Student: The target is a lipocalin-like protein from Arenibacter.

Target sequence: MKETIILCLIFFHVGVFGQKVEPEVENEFIGSWSLVSITNIYENGNKVEPYGQNPDGLLIFDADGNYAIQILKKNRPLIASGNKNTSTAEENAAIVKGFNAHYGRYSVDPSTGIIAFNIVHASFPNWENKIQKRAFSCHNRVLTYKVTNTTQGDNAVIAEVVWKKRN

Starting nanobody: QVKLQESGGGLVQPGESLTLSCAVSVRLLFLARLGWYRQAPGKQREMVASIFFGGRTYYLDSVKGRFTVSRDNTKNTVKLQMNSLKPEDTAIYYCNAQRLKDDELYDYWGQGTQVTVSS

Modelled complex:
């Protein structure tokens, strides 16, 4: 069976065989990214946007291997009382459903085209200490990553996220 | 489950061209990576060319400039255009697909197609 792990080691051209050019892909990631879209794409081609159209979000990758991500629905309702300690259960549920944040460590494997998010802390606690893997494309200041998720009945859906680099 | 079927292998003379094709049983948008590997007798299977869902390609150094990988999302096919073929390119060529599903990476392989470049 074929190895899927690429070494992120720096190497030089040292001959005709057995060398790799240092990948530039990790340098393309470093910086801040604004969310463009989050889309679930079904096998029949139908698309659903679980955070609505034009969601808000910020993704940061630093040079030390840390990342932070926050995604919010555009039109989250305000808490009627103006006091977060007196929100209703319904308001709290809406806020939680409209919000996704996590941070941790990241790594990029150019040979497989996979970015891994090693989640240290997350707004959905069940993700803590888990690794989420995404296939990525990073080109022309647009980062797209995706994963296929199995749904009930063995149906598949692509969970796709698109980011655009800030400056 | 992803099924892959190669075609287009054969016997050719040095310097000639050959196009390999691979039919894929799922829409290509569900795949993270598609590619071609080869295995010559007595040698390890090696990556020849890969294409990722965003269009980025990678090639084995010995085939750069001679081979081109491409895909057709409407026909669900992956192709390897092999130009300026050399006897050293003689091998069984395998189509490979990688699917990232539920945070796990899965590899799928075709049965292979023989390419023979006469010496």
């Amino acid at each position: 069976m074929k190895e899927t792990i690429i070494l992120c080691l720096i190497f030089f051209h040292v001959g005709v065989f057995g060398q790799k050019v240092e990948p530039e892909v990790e340098n393309e990631f470093i910086g801040s990214w604004s969310l463009v879209s989050i889309t679930n794409i079904y096998e029949n081609g139908n698309k659903v946007e679980p955070y609505g159209q034009n969601p808000d979000g910020l993704l940061i990758f630093d040079a030390d291997g840390n990342y932070a991500i926050q995604i919010l629905k555009k039109n989250r309702p305000l808490i009627a009382s103006g006091n977060k300690n007196t929100s209703t259960a319904e308001e709290n549920a809406a806020i939680v459903k409209g919000f996704n944040a996590h941070y941790g460590r990241y790594s990029v494997d150019p040979s497989t085209g996979i970015i891994a998010f090693n989640i240290v802390h997350a707004s959905f606690p069940n993700w803590e200490n888990k690794i989420q893997k995404r296939a990525f494309s990073c080109h022309n200041r647009v980062l797209t990553y995706k994963v296929t998720n199995t749904t009930q009945g063995d149906n598949a859906v692509i969970a796709e996220v698109v980011w655009k680099k800030r400056n | 489950q992803v099924k892959l079927q190669e075609s287009g292998g054969g016997l050719v003379q040095p310097g000639e061209s050959l196009t390999l094709s691979c039919a894929v049983s799922v829409r290509l948008l569900f795949l993270a990576r598609l590619g071609w590997y080869r295995q010559a007798p007595g040698k390890q299977r090696e990556m020849v060319a890969s294409i990722f869902f965003g269009g980025r390609t990678y090639y084995l150094d010995s085939v750069k400039g001679r081979f081109t990988v491409s895909r057709d999302n409407t026909k669900n096919t992956v192709k390897l255009q092999m130009n300026s073929l050399k006897p050293e390119d003689t091998a069984i060529y395998y189509c490979n697909a990688q699917r990232l599903k539920d945070d796990e990476l899965y590899d799928y392989w075709g049965q292979g197609t023989q390419v023979t470049v006469s010496s």

All structures and binding effects here come from computation, not measurement.

Numbering sequentially along each chain, the binder's Phe53 in CDR2 rests against target Ala135, Phe136, Ser137, Thr144 and Lys146. How does predicted binding shift, if at all, with Phe53Tyr?

Tutor: It shifts downward. Tyrosine hydrogen-bonds to target Glu160 but leaves Ser137. Elsewhere, CDR1 gains some contacts and loses another, while binder Leu100 loses target Ala135 and Val147. Accommodating the hydroxyl may displace the neighboring loops, so we keep phenylalanine.

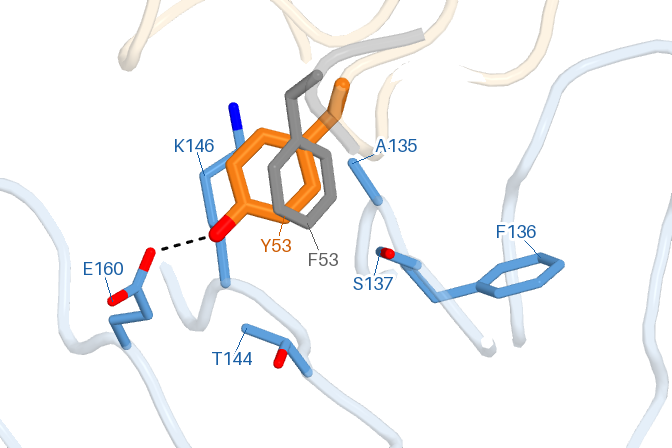
Phe53Tyr beside target Ala135, Phe136, Ser137, Thr144, Lys146 and Glu160, with the old side chain gray, the new one orange and target residues blue. Here and below, any dashes link polar atoms that lie close in one sampled model; the text goes by what most predictions agree on, which may be fewer bonds.

Student: Binder Gln98 in CDR3 just grazes target Thr112. Does the Gln98Lys variant retain less predicted affinity than the parent sequence?

Tutor: Yes, far less. No reliable bound arrangement emerges, so there are no contacts to interpret. A positive charge may be poorly tolerated here.

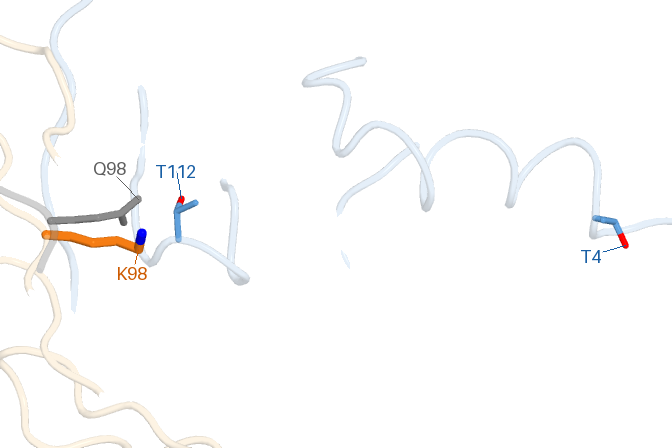
Gln98Lys with target Thr4 and Thr112.

Student: Binder Arg99 in CDR3 lightly touches target Thr148 and Ala156. Would Arg99Asn help or hurt the modelled interaction?

Tutor: Neither, really. Asparagine only brushes Thr148, suggesting that arginine's length and charge contribute little. The parent sequence stands.

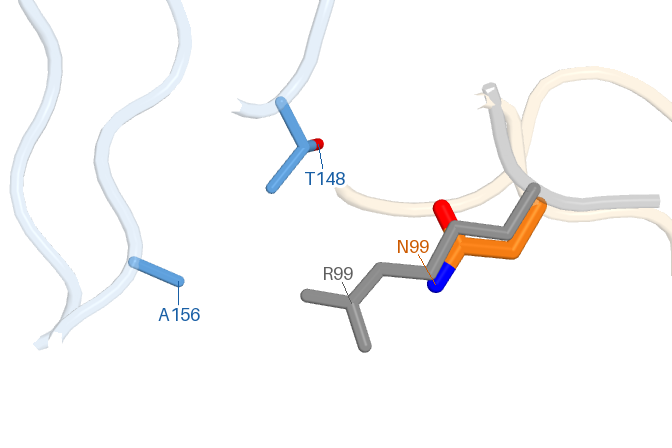
Arg99Asn with target Thr148 and Ala156.

Student: Binder Lys101, also in CDR3, lies against target Thr148. What happens to predicted binding if we go with Lys101Leu?

Tutor: It improves. Leucine keeps that contact, and binder Arg56 gains a hydrogen bond to the backbone of target Cys138. A compact, nonpolar side chain probably suits threonine's methyl group better than a flexible, charged one. This variant becomes the parent sequence.

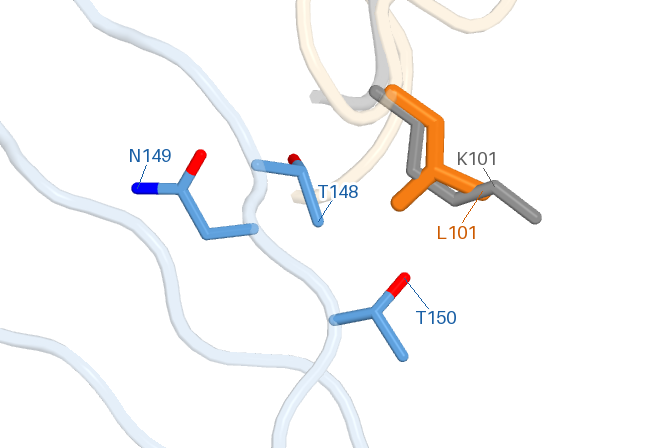
Lys101Leu with target Thr148, Asn149 and Thr150.

Student: Binder Tyr58 in CDR2 has no consistent contact with the target. Which way does computed binding move with Tyr58Glu, if it moves?

Tutor: Upward. Glutamate skims target Pro110 and Ser111, and binder Arg56 switches its hydrogen bond from the backbone of target Cys138 to that of Pro110. Replacing the ring may let CDR2 settle against this target loop, though such light contacts explain little. We carry Glu58 forward with Leu101.

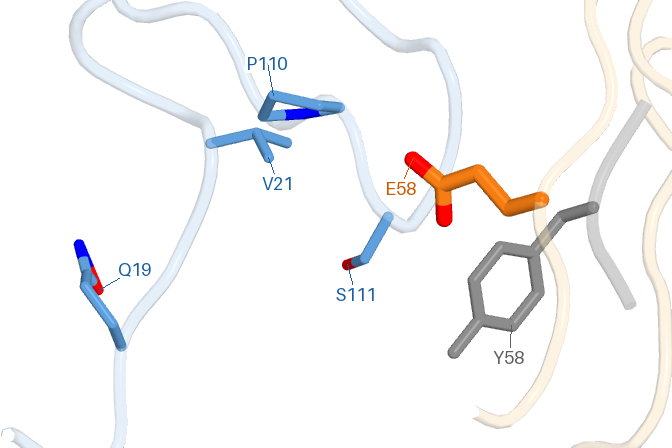
Tyr58Glu with target Gln19, Val21, Pro110 and Ser111.

Student: Binder Leu101 now sits against target Thr148 and Thr150. Is the Leu101Arg variant expected to hold less affinity than the parent sequence?

Tutor: Yes, it holds less. Arginine hydrogen-bonds to Thr150 but gives up the packing on both threonines, and binder Asp102 stops packing against Thr150. The new bond apparently cannot repay the lost fit.

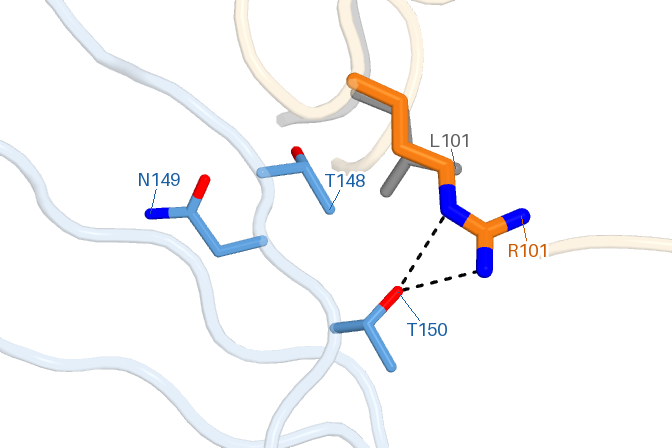
Leu101Arg with target Thr148, Asn149 and Thr150.

Student: Starting from that same leucine on the target's threonines, would Leu101Phe help or hurt in the predictions?

Tutor: Hurt. The ring reaches Thr150 but not Thr148. Binder Leu100 and Asp102 lose their backbone hydrogen bonds with target Thr148, and Leu100 also leaves Val147. The bulk probably pushes CDR3 off the target strand, so being hydrophobic is not enough. Leucine stays.

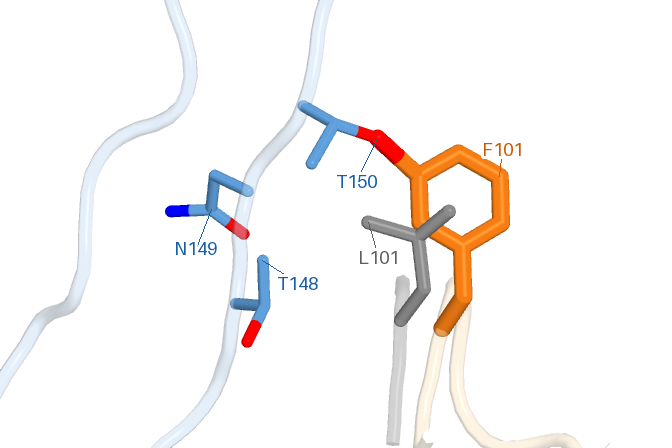
Leu101Phe with target Thr148, Asn149 and Thr150.

Student: Binder Glu58 makes glancing contact with target Pro110 and Ser111. What does Glu58Gln do to predicted binding?

Tutor: Nothing really; it's roughly unchanged. Glutamine still brushes Ser111. The earlier gain therefore probably owes more to replacing tyrosine than to adding a negative charge. We keep Glu58.

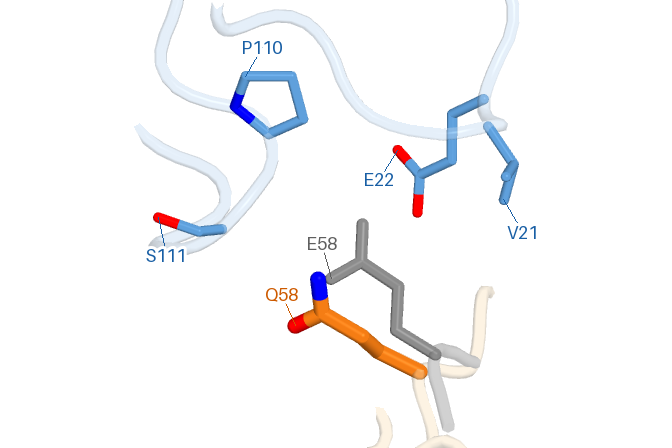
Glu58Gln with target Val21, Glu22, Pro110 and Ser111.

Student: Binder Leu105 in CDR3 leans on target Ile114. Can you tell me whether modelled binding shifts with Leu105Tyr?

Tutor: It shifts downward. Tyrosine still meets Ile114, and binder Phe30 and Leu101 pick up target Val157 and Asn149, respectively. However, binder Leu100 loses target Ala135 and Val147. The larger ring may unseat Leu100, so the change is dropped.

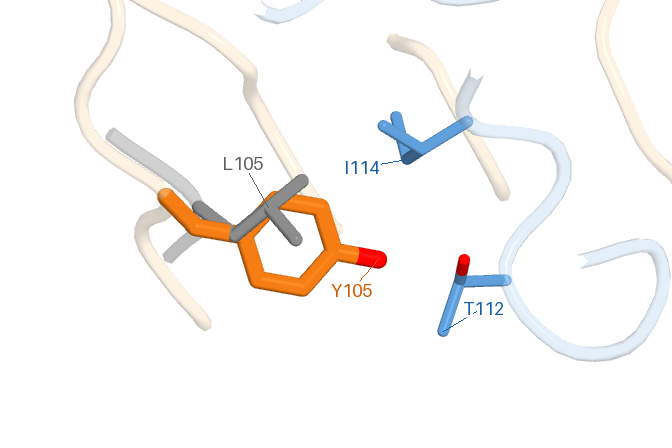
Leu105Tyr with target Thr112 and Ile114.

Student: Binder Phe53 still covers target Ala135, Phe136, Ser137, Thr144 and Lys146. Does the Phe53Trp variant retain less computed affinity than the parent sequence?

Tutor: Yes, much less. Tryptophan loses Ala135. Binder Leu101 gains target Asn149, but Leu100 loses its backbone hydrogen bond with target Thr148. Together with the tyrosine result, this suggests a site with little room for anything beyond phenylalanine.

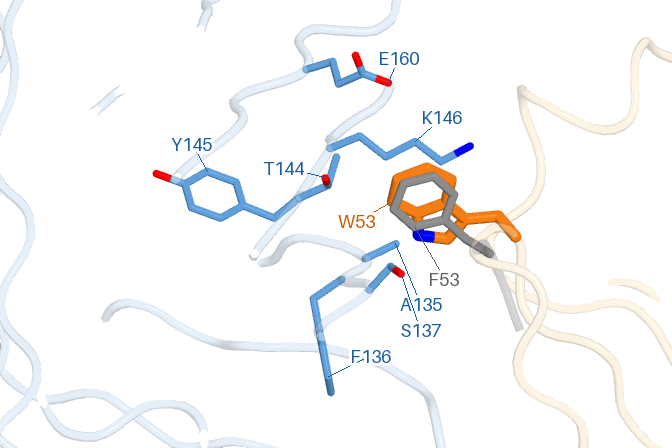
Phe53Trp with target Ala135, Phe136, Ser137, Thr144, Lys146 and Glu160.

Student: Binder Arg33 in CDR1 is only just in contact with target Ser111 and Thr112. Would Arg33Lys help or hurt the predicted interaction?

Tutor: Neither. Lysine hydrogen-bonds to the backbone of Ser111 without a clear benefit. Either long, positive side chain seems to serve, and Arg33 remains.

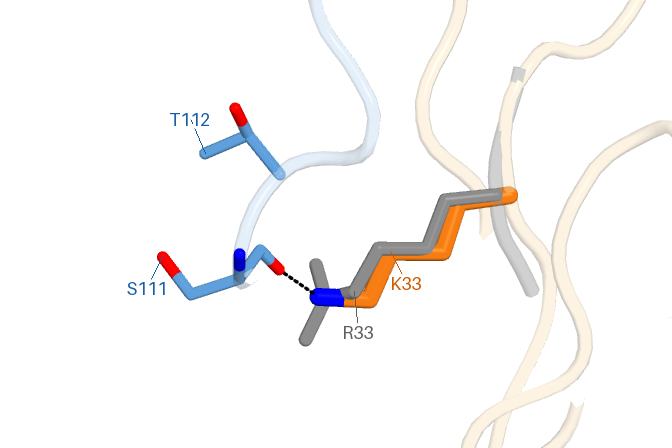
Arg33Lys with target Ser111 and Thr112.

Student: Binder Asp102 in CDR3 pairs its backbone with that of target Thr148. It also nestles against Thr150, hydrogen-bonding to its side chain and backbone. What is expected to happen to binding with Asp102Leu?

Tutor: Binding gets far weaker. Leucine loses those bonds and merely grazes target Thr148 and Asn149. Binder Leu100 loses target Ala135 and its backbone bond to Thr148, although Leu105 gains target Thr112. Aspartate's short, polar side chain likely anchors the loop through bonds that leucine's cannot make, so we keep it.

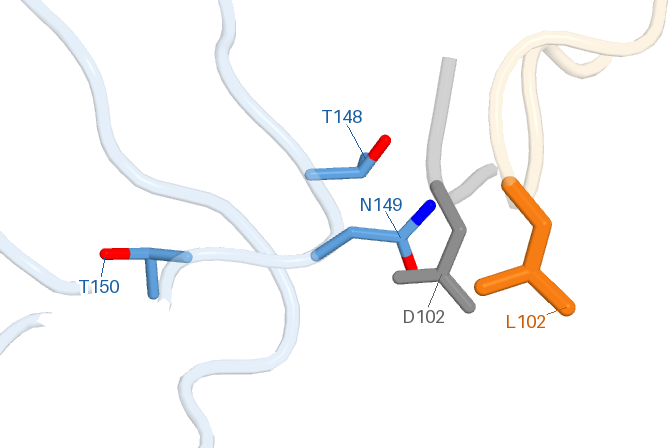
Asp102Leu with target Thr148, Asn149 and Thr150.

Student: Binder Arg56 in CDR2 hydrogen-bonds to the backbone of target Pro110. How does predicted binding respond to Arg56Trp?

Tutor: It falls sharply. Tryptophan trades that bond for packing on target Gly113 and Phe136. Binder Leu101 again gains target Asn149 while Leu100 loses its backbone bond to Thr148. A flexible hydrogen-bond donor seems to suit this spot better than a rigid ring.

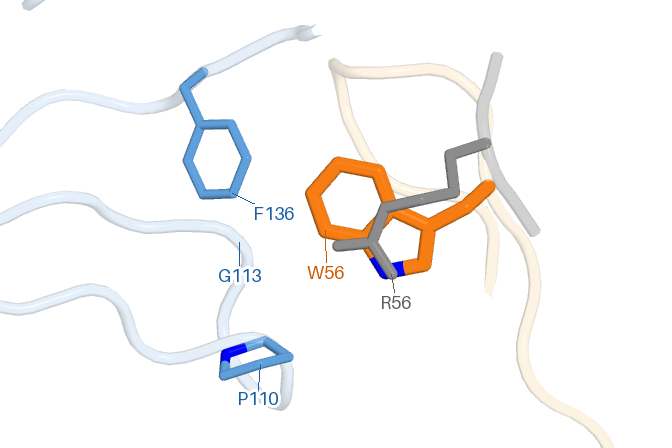
Arg56Trp with target Pro110, Gly113 and Phe136.

Student: Binder Gly54 in CDR2 comes just within reach of target Ser137. Is the Gly54Asn variant predicted to have less affinity than the parent sequence?

Tutor: Yes, far less, and the binder has no dependable placement on the target. Glycine may permit a tight turn or a close approach beside binder Phe53, but there are no contacts to settle the question. The parent sequence is unchanged.

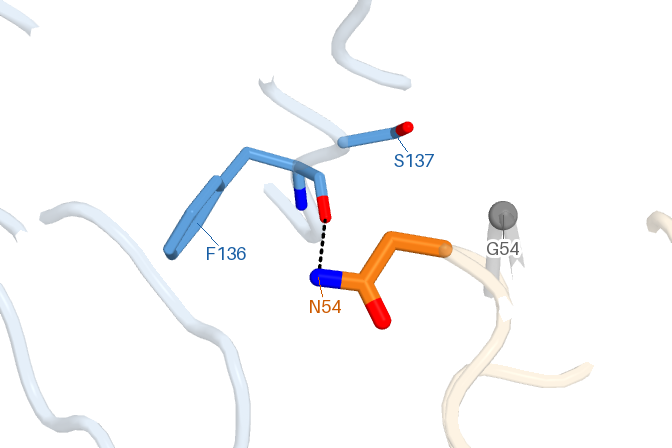
Gly54Asn with target Phe136 and Ser137.

Student: Binder Gln98 still only grazes target Thr112. Would Gln98Leu help or hurt the computed interaction?

Tutor: Help. Leucine packs properly against Thr112, probably offering a nonpolar partner for its methyl group, which also fits lysine's poor showing here. Binder Leu100 loses its backbone bond to target Thr148, so that loss alone seems unlikely to explain the earlier declines. Leu98 is carried forward.

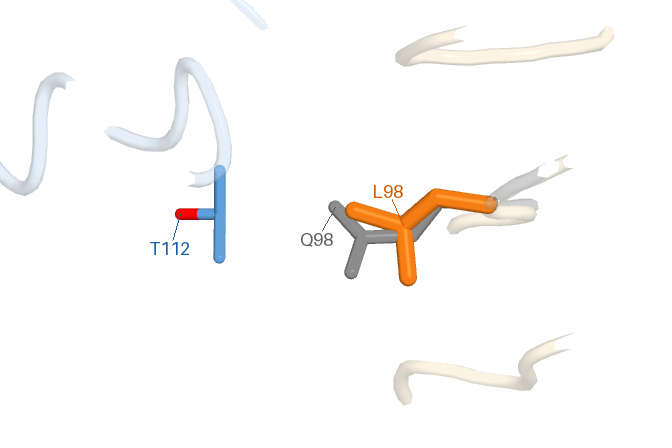
Gln98Leu with target Thr112.

Student: Which design comes out best overall?

Tutor: The one combining Tyr58Glu, Gln98Leu and Lys101Leu. It is predicted to bind far better than the starting nanobody, with a confidently modelled interface.

Final sequence: QVKLQESGGGLVQPGESLTLSCAVSVRLLFLARLGWYRQAPGKQREMVASIFFGGRTEYLDSVKGRFTVSRDNTKNTVKLQMNSLKPEDTAIYYCNALRLLDDELYDYWGQGTQVTVSS

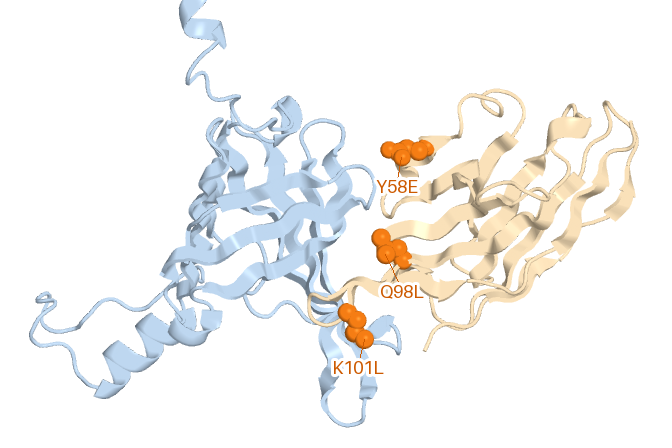
The whole final complex, with the target pale blue, the binder pale orange and the side chains that differ from the start as orange spheres.

Student: What does this target want from a binder?

Tutor: The predictions favor moderately sized nonpolar side chains held in place by polar anchors. In CDR3, that means leucine at 98 against target Thr112, at 101 against Thr148 and at 105 against Ile114, with Asp102 bonded to Thr148 and Thr150. In CDR2, they favor Phe53 on the target's strands, glycine at 54, Arg56 reaching the backbone of target Pro110, and glutamate or glutamine at 58.

Other binder positions carry the modelled interface but are never varied. Leu100 lies among target Ile114, Lys133, Arg134, Ala135 and Val147, and Asp103 forms a salt bridge with Arg134. Phe52 covers target Ser111 to Gly113, Leu29 and Phe30 meet Ile158, and Arg27 bonds to the backbone of Glu43.

Binder positions 33 and 99 tolerate the changes tried. The predictions argue against larger rings at 53, aromatics at 56, 58, 101 and 105, positive charge at 98 and 101, asparagine at 54 and leucine at 102. They give little reason to add a hydrogen bond at the expense of existing packing.